How could a small protein grip a site offering exposed strand backbone, a few greasy side chains and a rim of charges? Backbone groups need well-aligned hydrogen-bond partners, while hydrocarbon needs close-fitting cover. This was the problem posed by the cell shape determination protein CcmA, from Rhodospirillales. Every structure here was computed, and every verdict on binding came from assessing those modelled interfaces, with nothing measured.

The target sequence: MARSPFAPAQTPATAPMGGVRPAPSRDGGERRTLVVGRGISVQGVVQDAERLVVEGTVEATMINAVELSIAHGGVFKGEVEVEEAEVAGTIDGTLTARHALIVRGTGRVLGTARCRRLQVEDGGQITGRIEMIADLPTSSVE

The starting 77-residue minibinder: GPPPSPAERREMNRRLNARIEAVARAESPKADFMIMEVPPAPDGHVLEARMYFYDVDADGRLRLRRRYILRVRVVRQ

The binder's first strand paired with the target's backbone from G123 to G128, while its first helix lay against the target's R116 to D122 and around M132. Below, every residue numbered above 100 belongs to the target, and all others to the binder. The starting design was the first lead.

## Mutant 1

N13→L with D32→S gave a better predicted binder. On the helix, N13 had only grazed the target's D122, whereas leucine rested against E121, perhaps covering the hydrocarbon part of that side chain. Strand position 32 brushed R129 either way, and an unfavorable approach between the binder's R25 and the target's R117 disappeared. Both mutations were carried forward.

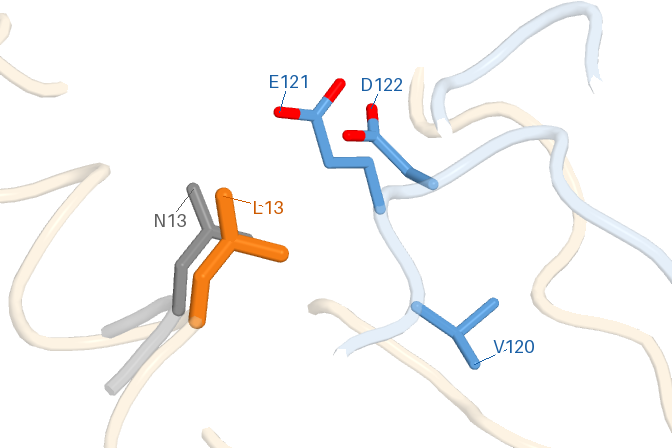
N13→L near the target's V120, E121 and D122, with the old side chain gray, the new one orange and target residues blue. In every panel, a dashed line is a polar contact in that particular model; some don't hold up in repeat predictions, and the text doesn't count them.

## Mutant 2

S28→Q, M36→Q and A41→G were together predicted to bind far more weakly than the current lead. No reliable placement emerged. On the strand, M36 had nestled against the target's V120 and I126, where a polar amide plausibly fitted badly. However, S28 had touched I130 and loop residue A41 had skimmed D122, so the blame remained shared.

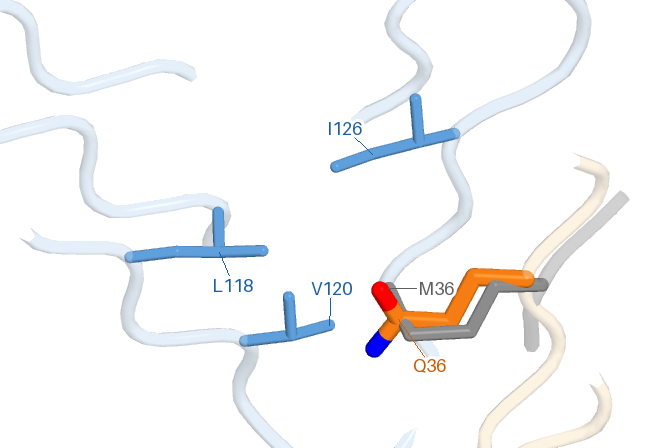
M36→Q beside the target's L118, V120 and I126.

## Mutant 3

The predicted effect of R25→K and V38→I was negative. From the helix, R25 had hydrogen-bonded to the target backbone at R116 and I133. Lysine kept the charge and the M132 contact but made neither bond, probably for want of arginine's broad guanidinium group. On the strand, I38 preserved valine's backbone pairing but lost touch with E121.

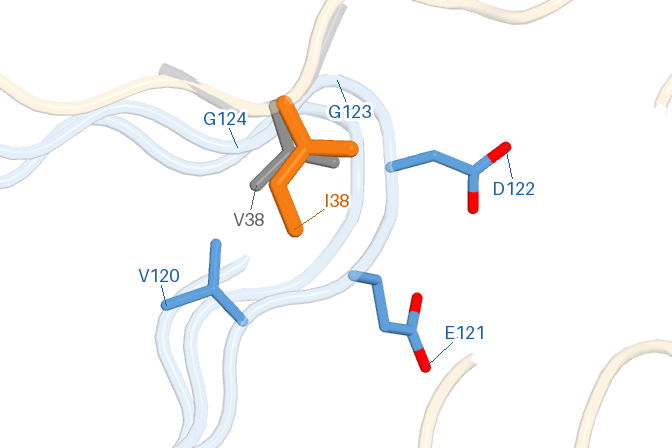
V38→I alongside the target's V120 through G124.

## Mutant 4

I20→V, R25→S and E37→I produced a poorer predicted binder. Serine, much shorter than arginine, lost both backbone hydrogen bonds and scarcely reached the target's M132. Helix position 20 stayed marginal to L118, while I37 on the strand gained contact with Q125. Losing arginine again seemed the likeliest cost.

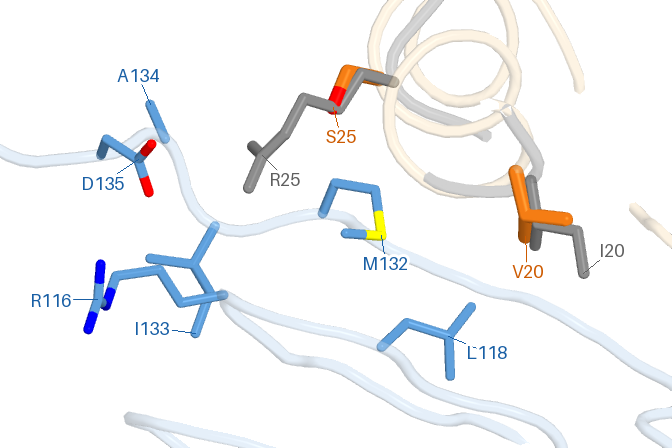
R25→S and I20→V with the target's R116, L118 and M132 through D135.

## Mutant 5

With E37→I and P39→A, the predicted effect was strongly negative. I37 again leaned on the target's Q125, and position 39 stayed at the fringe of D122 and G123, but the binder's P40 lost its G123 contact. The rigid P39 may have helped shape the strand's end, though such small contact changes hardly explained so large a drop.

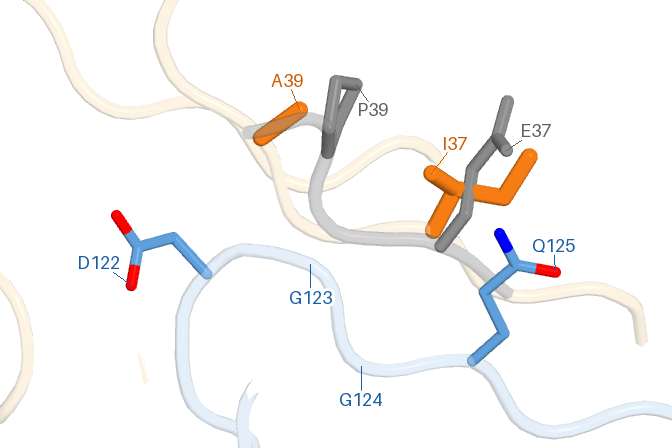
E37→I and P39→A near the target's D122 through Q125.

## Mutant 6

V38→K plus P40→Y made a much poorer predicted binder, whose position on the target was uncertain. V38 had fitted against the target's V120, E121 and D122 while bonding through its backbone to G123 and G124, and P40 had covered G123. A long charged chain and a bulky ring may simply have crowded this turn.

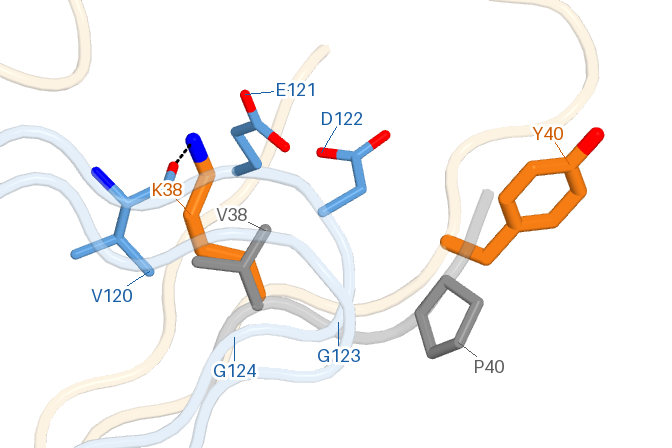
V38→K and P40→Y beside the target's V120 through G124.

## Mutant 7

The combination of I20→V, A24→P and M36→W was predicted to bind much more weakly. It yielded no trustworthy complex. A24 had sat against the target's M132, and proline, lacking a backbone NH, tends to disrupt helices. Tryptophan may also have been too large for methionine's place by V120 and I126. Either could have outweighed trimming the peripheral I20.

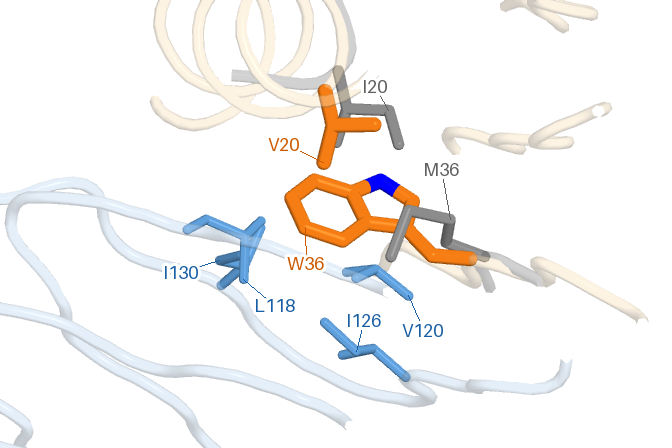
M36→W and I20→V, laid onto the earlier design's pose, with the target's L118, V120, I126 and I130.

## Mutant 8

I20→R and L47→I had a large negative predicted effect. The binder could not be placed with confidence. I20 had only skimmed the target's L118, but arginine introduced charge near that hydrophobic side chain. L47, on the second strand, had touched D122, and isoleucine's different branching might have disturbed that fit or the binder's own fold.

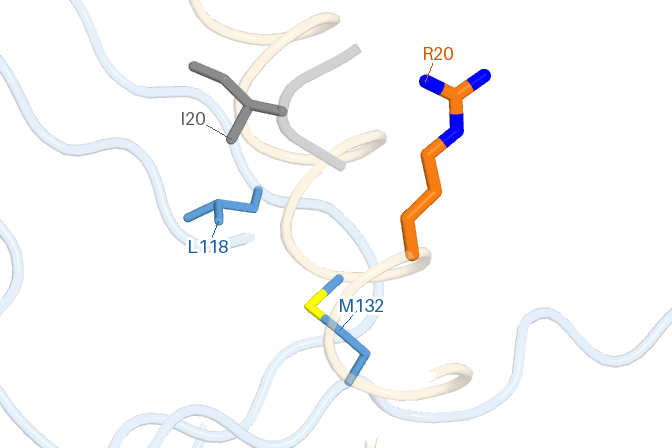
I20→R, laid onto the earlier design's pose, near the target's L118 and M132.

## Mutant 9

A31→E, M34→L and I35→V left predicted binding about the same. On the strand, L34 retained methionine's backbone bond to the target's G128 and its contact with I130, while giving up I126. Positions 31 and 35 remained peripheral, and the binder's R25 again approached the like-charged R117. The set was tolerated but not kept.

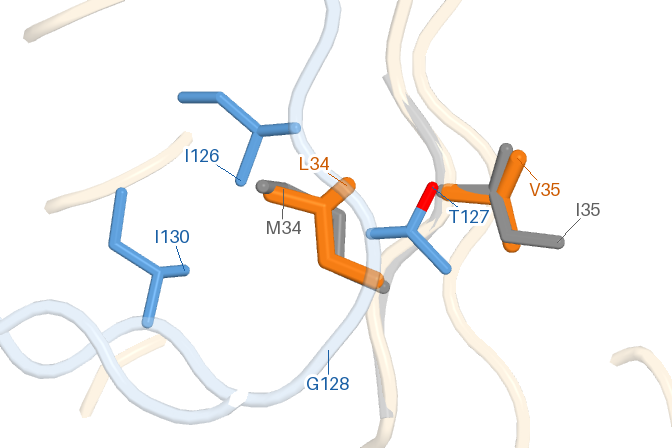
M34→L and I35→V with the target's I126, T127, G128 and I130.

## Mutant 10

R9→Y, N17→W and F33→Q resulted in a far poorer predicted binder. Its docking was unresolved. In the current lead, R9 formed a salt bridge with the target's D122, N17 hydrogen-bonded to the V120 backbone, and F33 covered T127 and G128. Removing a charge, a compact amide and an aromatic ring at once left no way to separate their costs.

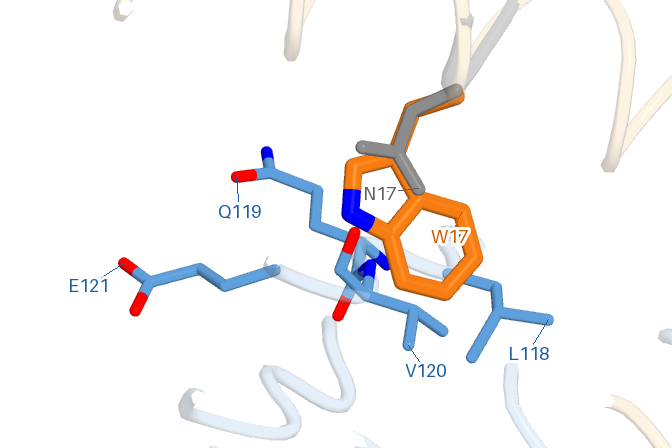
N17→W, laid onto the earlier design's pose, beside the target's L118 through E121.

## Mutant 11

The pair E21→V and P39→M was predicted to bind far more weakly. From the helix, E21 had made a salt bridge with the target's R117, touched M132 and hydrogen-bonded to the L118 backbone. Valine merely rested against L118, possibly leaving that backbone without a polar partner. M39 hardly touched the target, and the binder's P40 again lost G123.

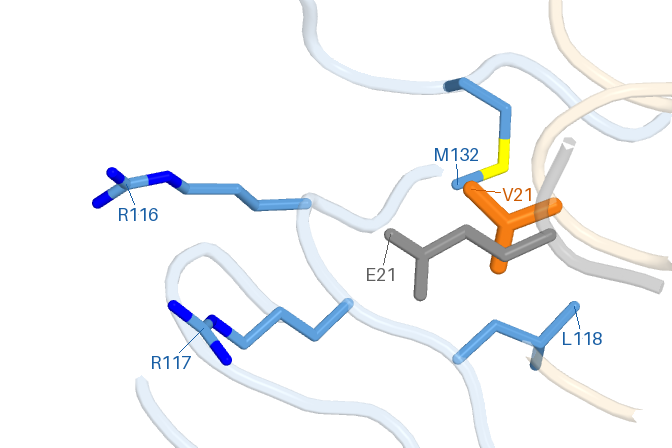
E21→V among the target's R116, R117, L118 and M132.

## Mutant 12

E21→N, F33→Y and A41→S were predicted to bind more tightly. Like valine, N21 gave up the salt bridge with the target's R117 and the M132 contact, but it kept a hydrogen bond to the L118 backbone and also fitted against that residue. This suggested that the backbone bond mattered more than the charge. Y33 still covered T127 and G128, and S41 only brushed D122. All three mutations entered the current lead.

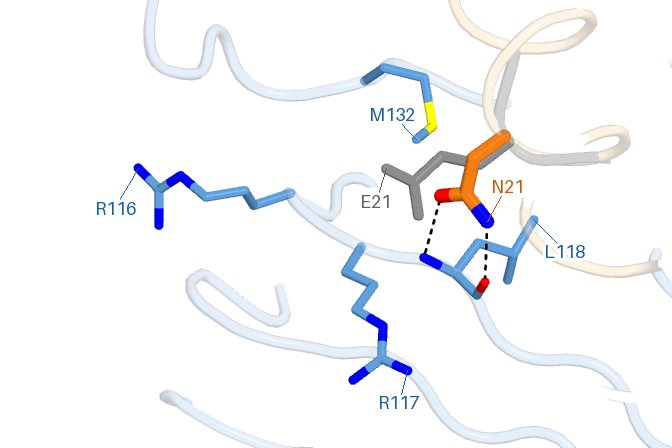
E21→N among the target's R116, R117, L118 and M132.

## Mutant 13

For R25→K, Y33→V and M36→R, the predicted effect was sharply negative. No dependable binding mode remained. R25 had by now added a salt bridge with the target's D135 to its backbone bonds, which lysine had failed to make before. Valine removed the ring over T127 and G128, and R36 brought charge to the greasy V120 and I126, another plausible mismatch.

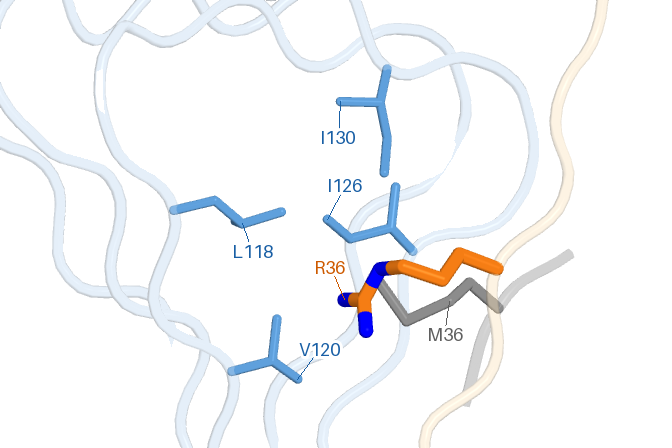
M36→R, laid onto the earlier design's pose as a changed side chain, near the target's L118, V120, I126 and I130.

## Mutant 14

Changing the helix with N17→Y and S28→H gave a much poorer predicted binder. Tyrosine still touched the target's Q119 and V120 but lost asparagine's hydrogen bond to the V120 backbone. H28 met E131, where serine had met I130. Both larger side chains apparently kept contact at the expense of a precise fit.

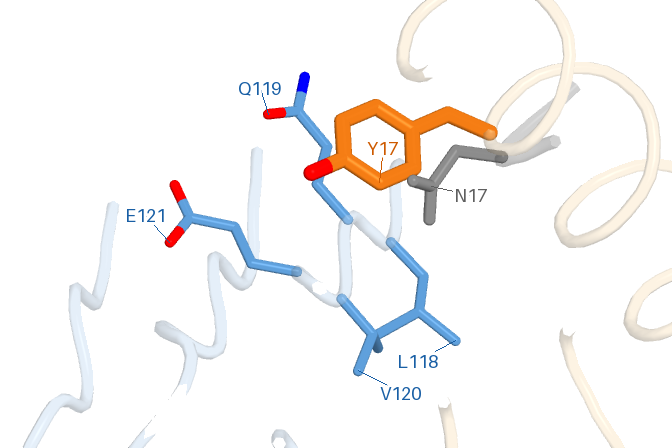
N17→Y beside the target's L118 through E121.

## Mutant 15

S32→D, M36→L and P39→T had a positive predicted effect. L36 kept the backbone bond and side-chain contact with the target's I126, though it no longer reached V120. Unlike glutamine, tryptophan or arginine, leucine was both nonpolar and close to methionine in size. The restored D32 only grazed R129, T39 made no lasting contact, and the binder's P40 shifted from G123 to D122. Evidently P39 was replaceable, although the contacts did not clearly explain the gain. This became the current lead.

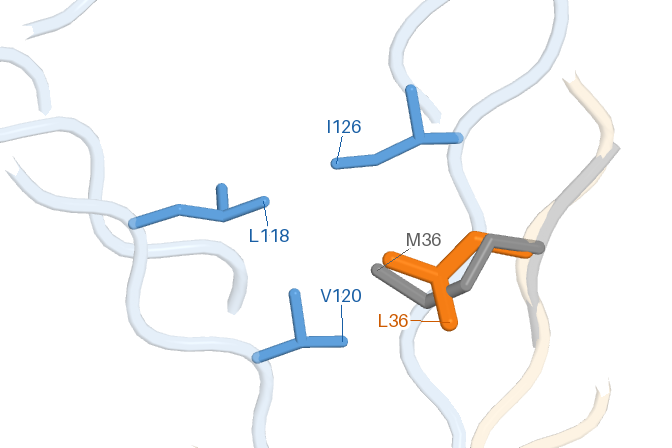
M36→L beside the target's L118, V120 and I126.

## Mutant 16

With I20→F and N21→M, the design was predicted to bind much more weakly. Its pose could not be trusted. Methionine lacked the amide suited to N21's hydrogen bond with the target's L118 backbone, echoing the valine result. Phenylalanine also added bulk where I20 had just reached L118, so either mutation could have been responsible.

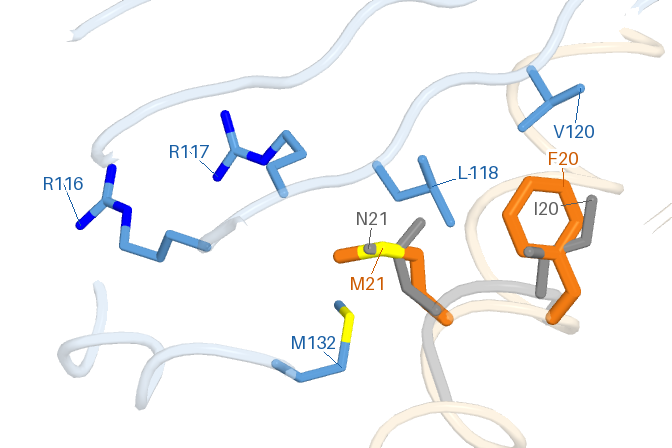
N21→M and I20→F, laid onto the earlier design's pose, with the target's R116, R117, L118, V120 and M132.

## Mutant 17

D32→F, M34→L and V38→A added up to a far poorer predicted binder. The modelling found no convincing arrangement. Because L34 had been tolerated in an earlier combination, suspicion fell on the others. Alanine probably underfilled valine's place against the target's V120, E121 and D122, while F32 put a large ring at the margin near R129.

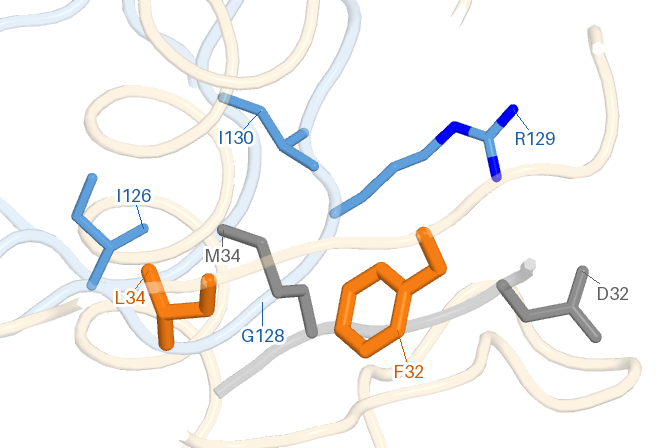
M34→L and D32→F, laid onto the earlier design's pose, near the target's I126, G128, R129 and I130.

## Mutant 18

The predicted effect of S5→T, E37→R and R73→P was essentially neutral. Strand position 37 lay against the target's Q125 with either glutamate or arginine, suggesting that the sign of its charge mattered little. Positions 5 and 73, in a loop and the third strand, had no persistent target contact before or after. The current lead stood.

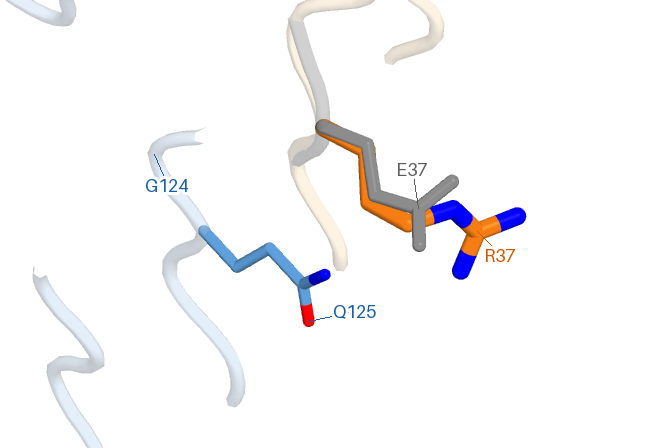
E37→R beside the target's G124 and Q125.

## What the predictions favored

Mutant 15 was the best design overall, predicted to bind far more tightly than the start, with a confidently modelled interface. It carried N13→L, E21→N, F33→Y, M36→L, P39→T and A41→S, with position 32 back at aspartate.

Its sequence: GPPPSPAERREMLRRLNARINAVARAESPKADYMILEVTPSPDGHVLEARMYFYDVDADGRLRLRRRYILRVRVVRQ

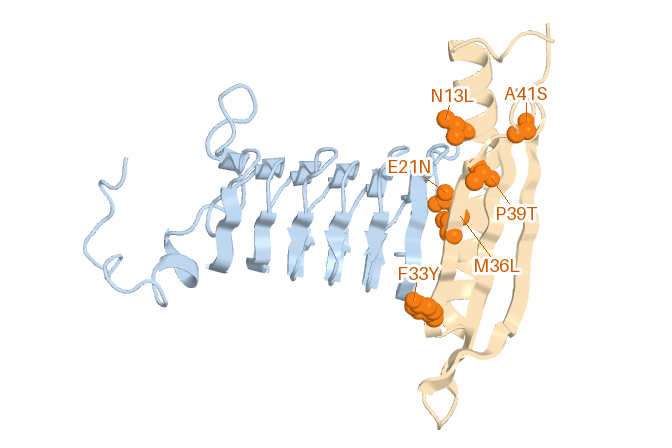
The final complex, with the target pale blue, the binder pale orange and side chains that differ from the start as orange spheres.

Because mutations came in groups, the preferences at single positions remained inferences. Along the binder's helix, the predictions favored polar side chains that reached the target's backbone: N17 to V120, N21 to L118, and R25 to R116 and I133. Around them, R9 paired with D122, L13 covered E121, and the small A24 and S28 fitted against M132 and I130.

Along the binder's strand, they favored backbone pairing through positions 34, 36 and 38, backed by moderately sized hydrophobic side chains: methionine or leucine at 34, leucine at 36 and valine at 38. An aromatic ring at 33 covered the target's T127 and G128, P40 and L47 met D122, and position 37 accepted either charge.

The predictions disfavored combinations that put polarity, charge or a large ring at 36, resized V38, placed charge or bulk at 20, or introduced proline at 24. Designs also fared worse in the predictions whenever they replaced R25, put an aromatic ring at 17 or made 21 nonpolar, all changes that threatened hydrogen bonds to the target's backbone.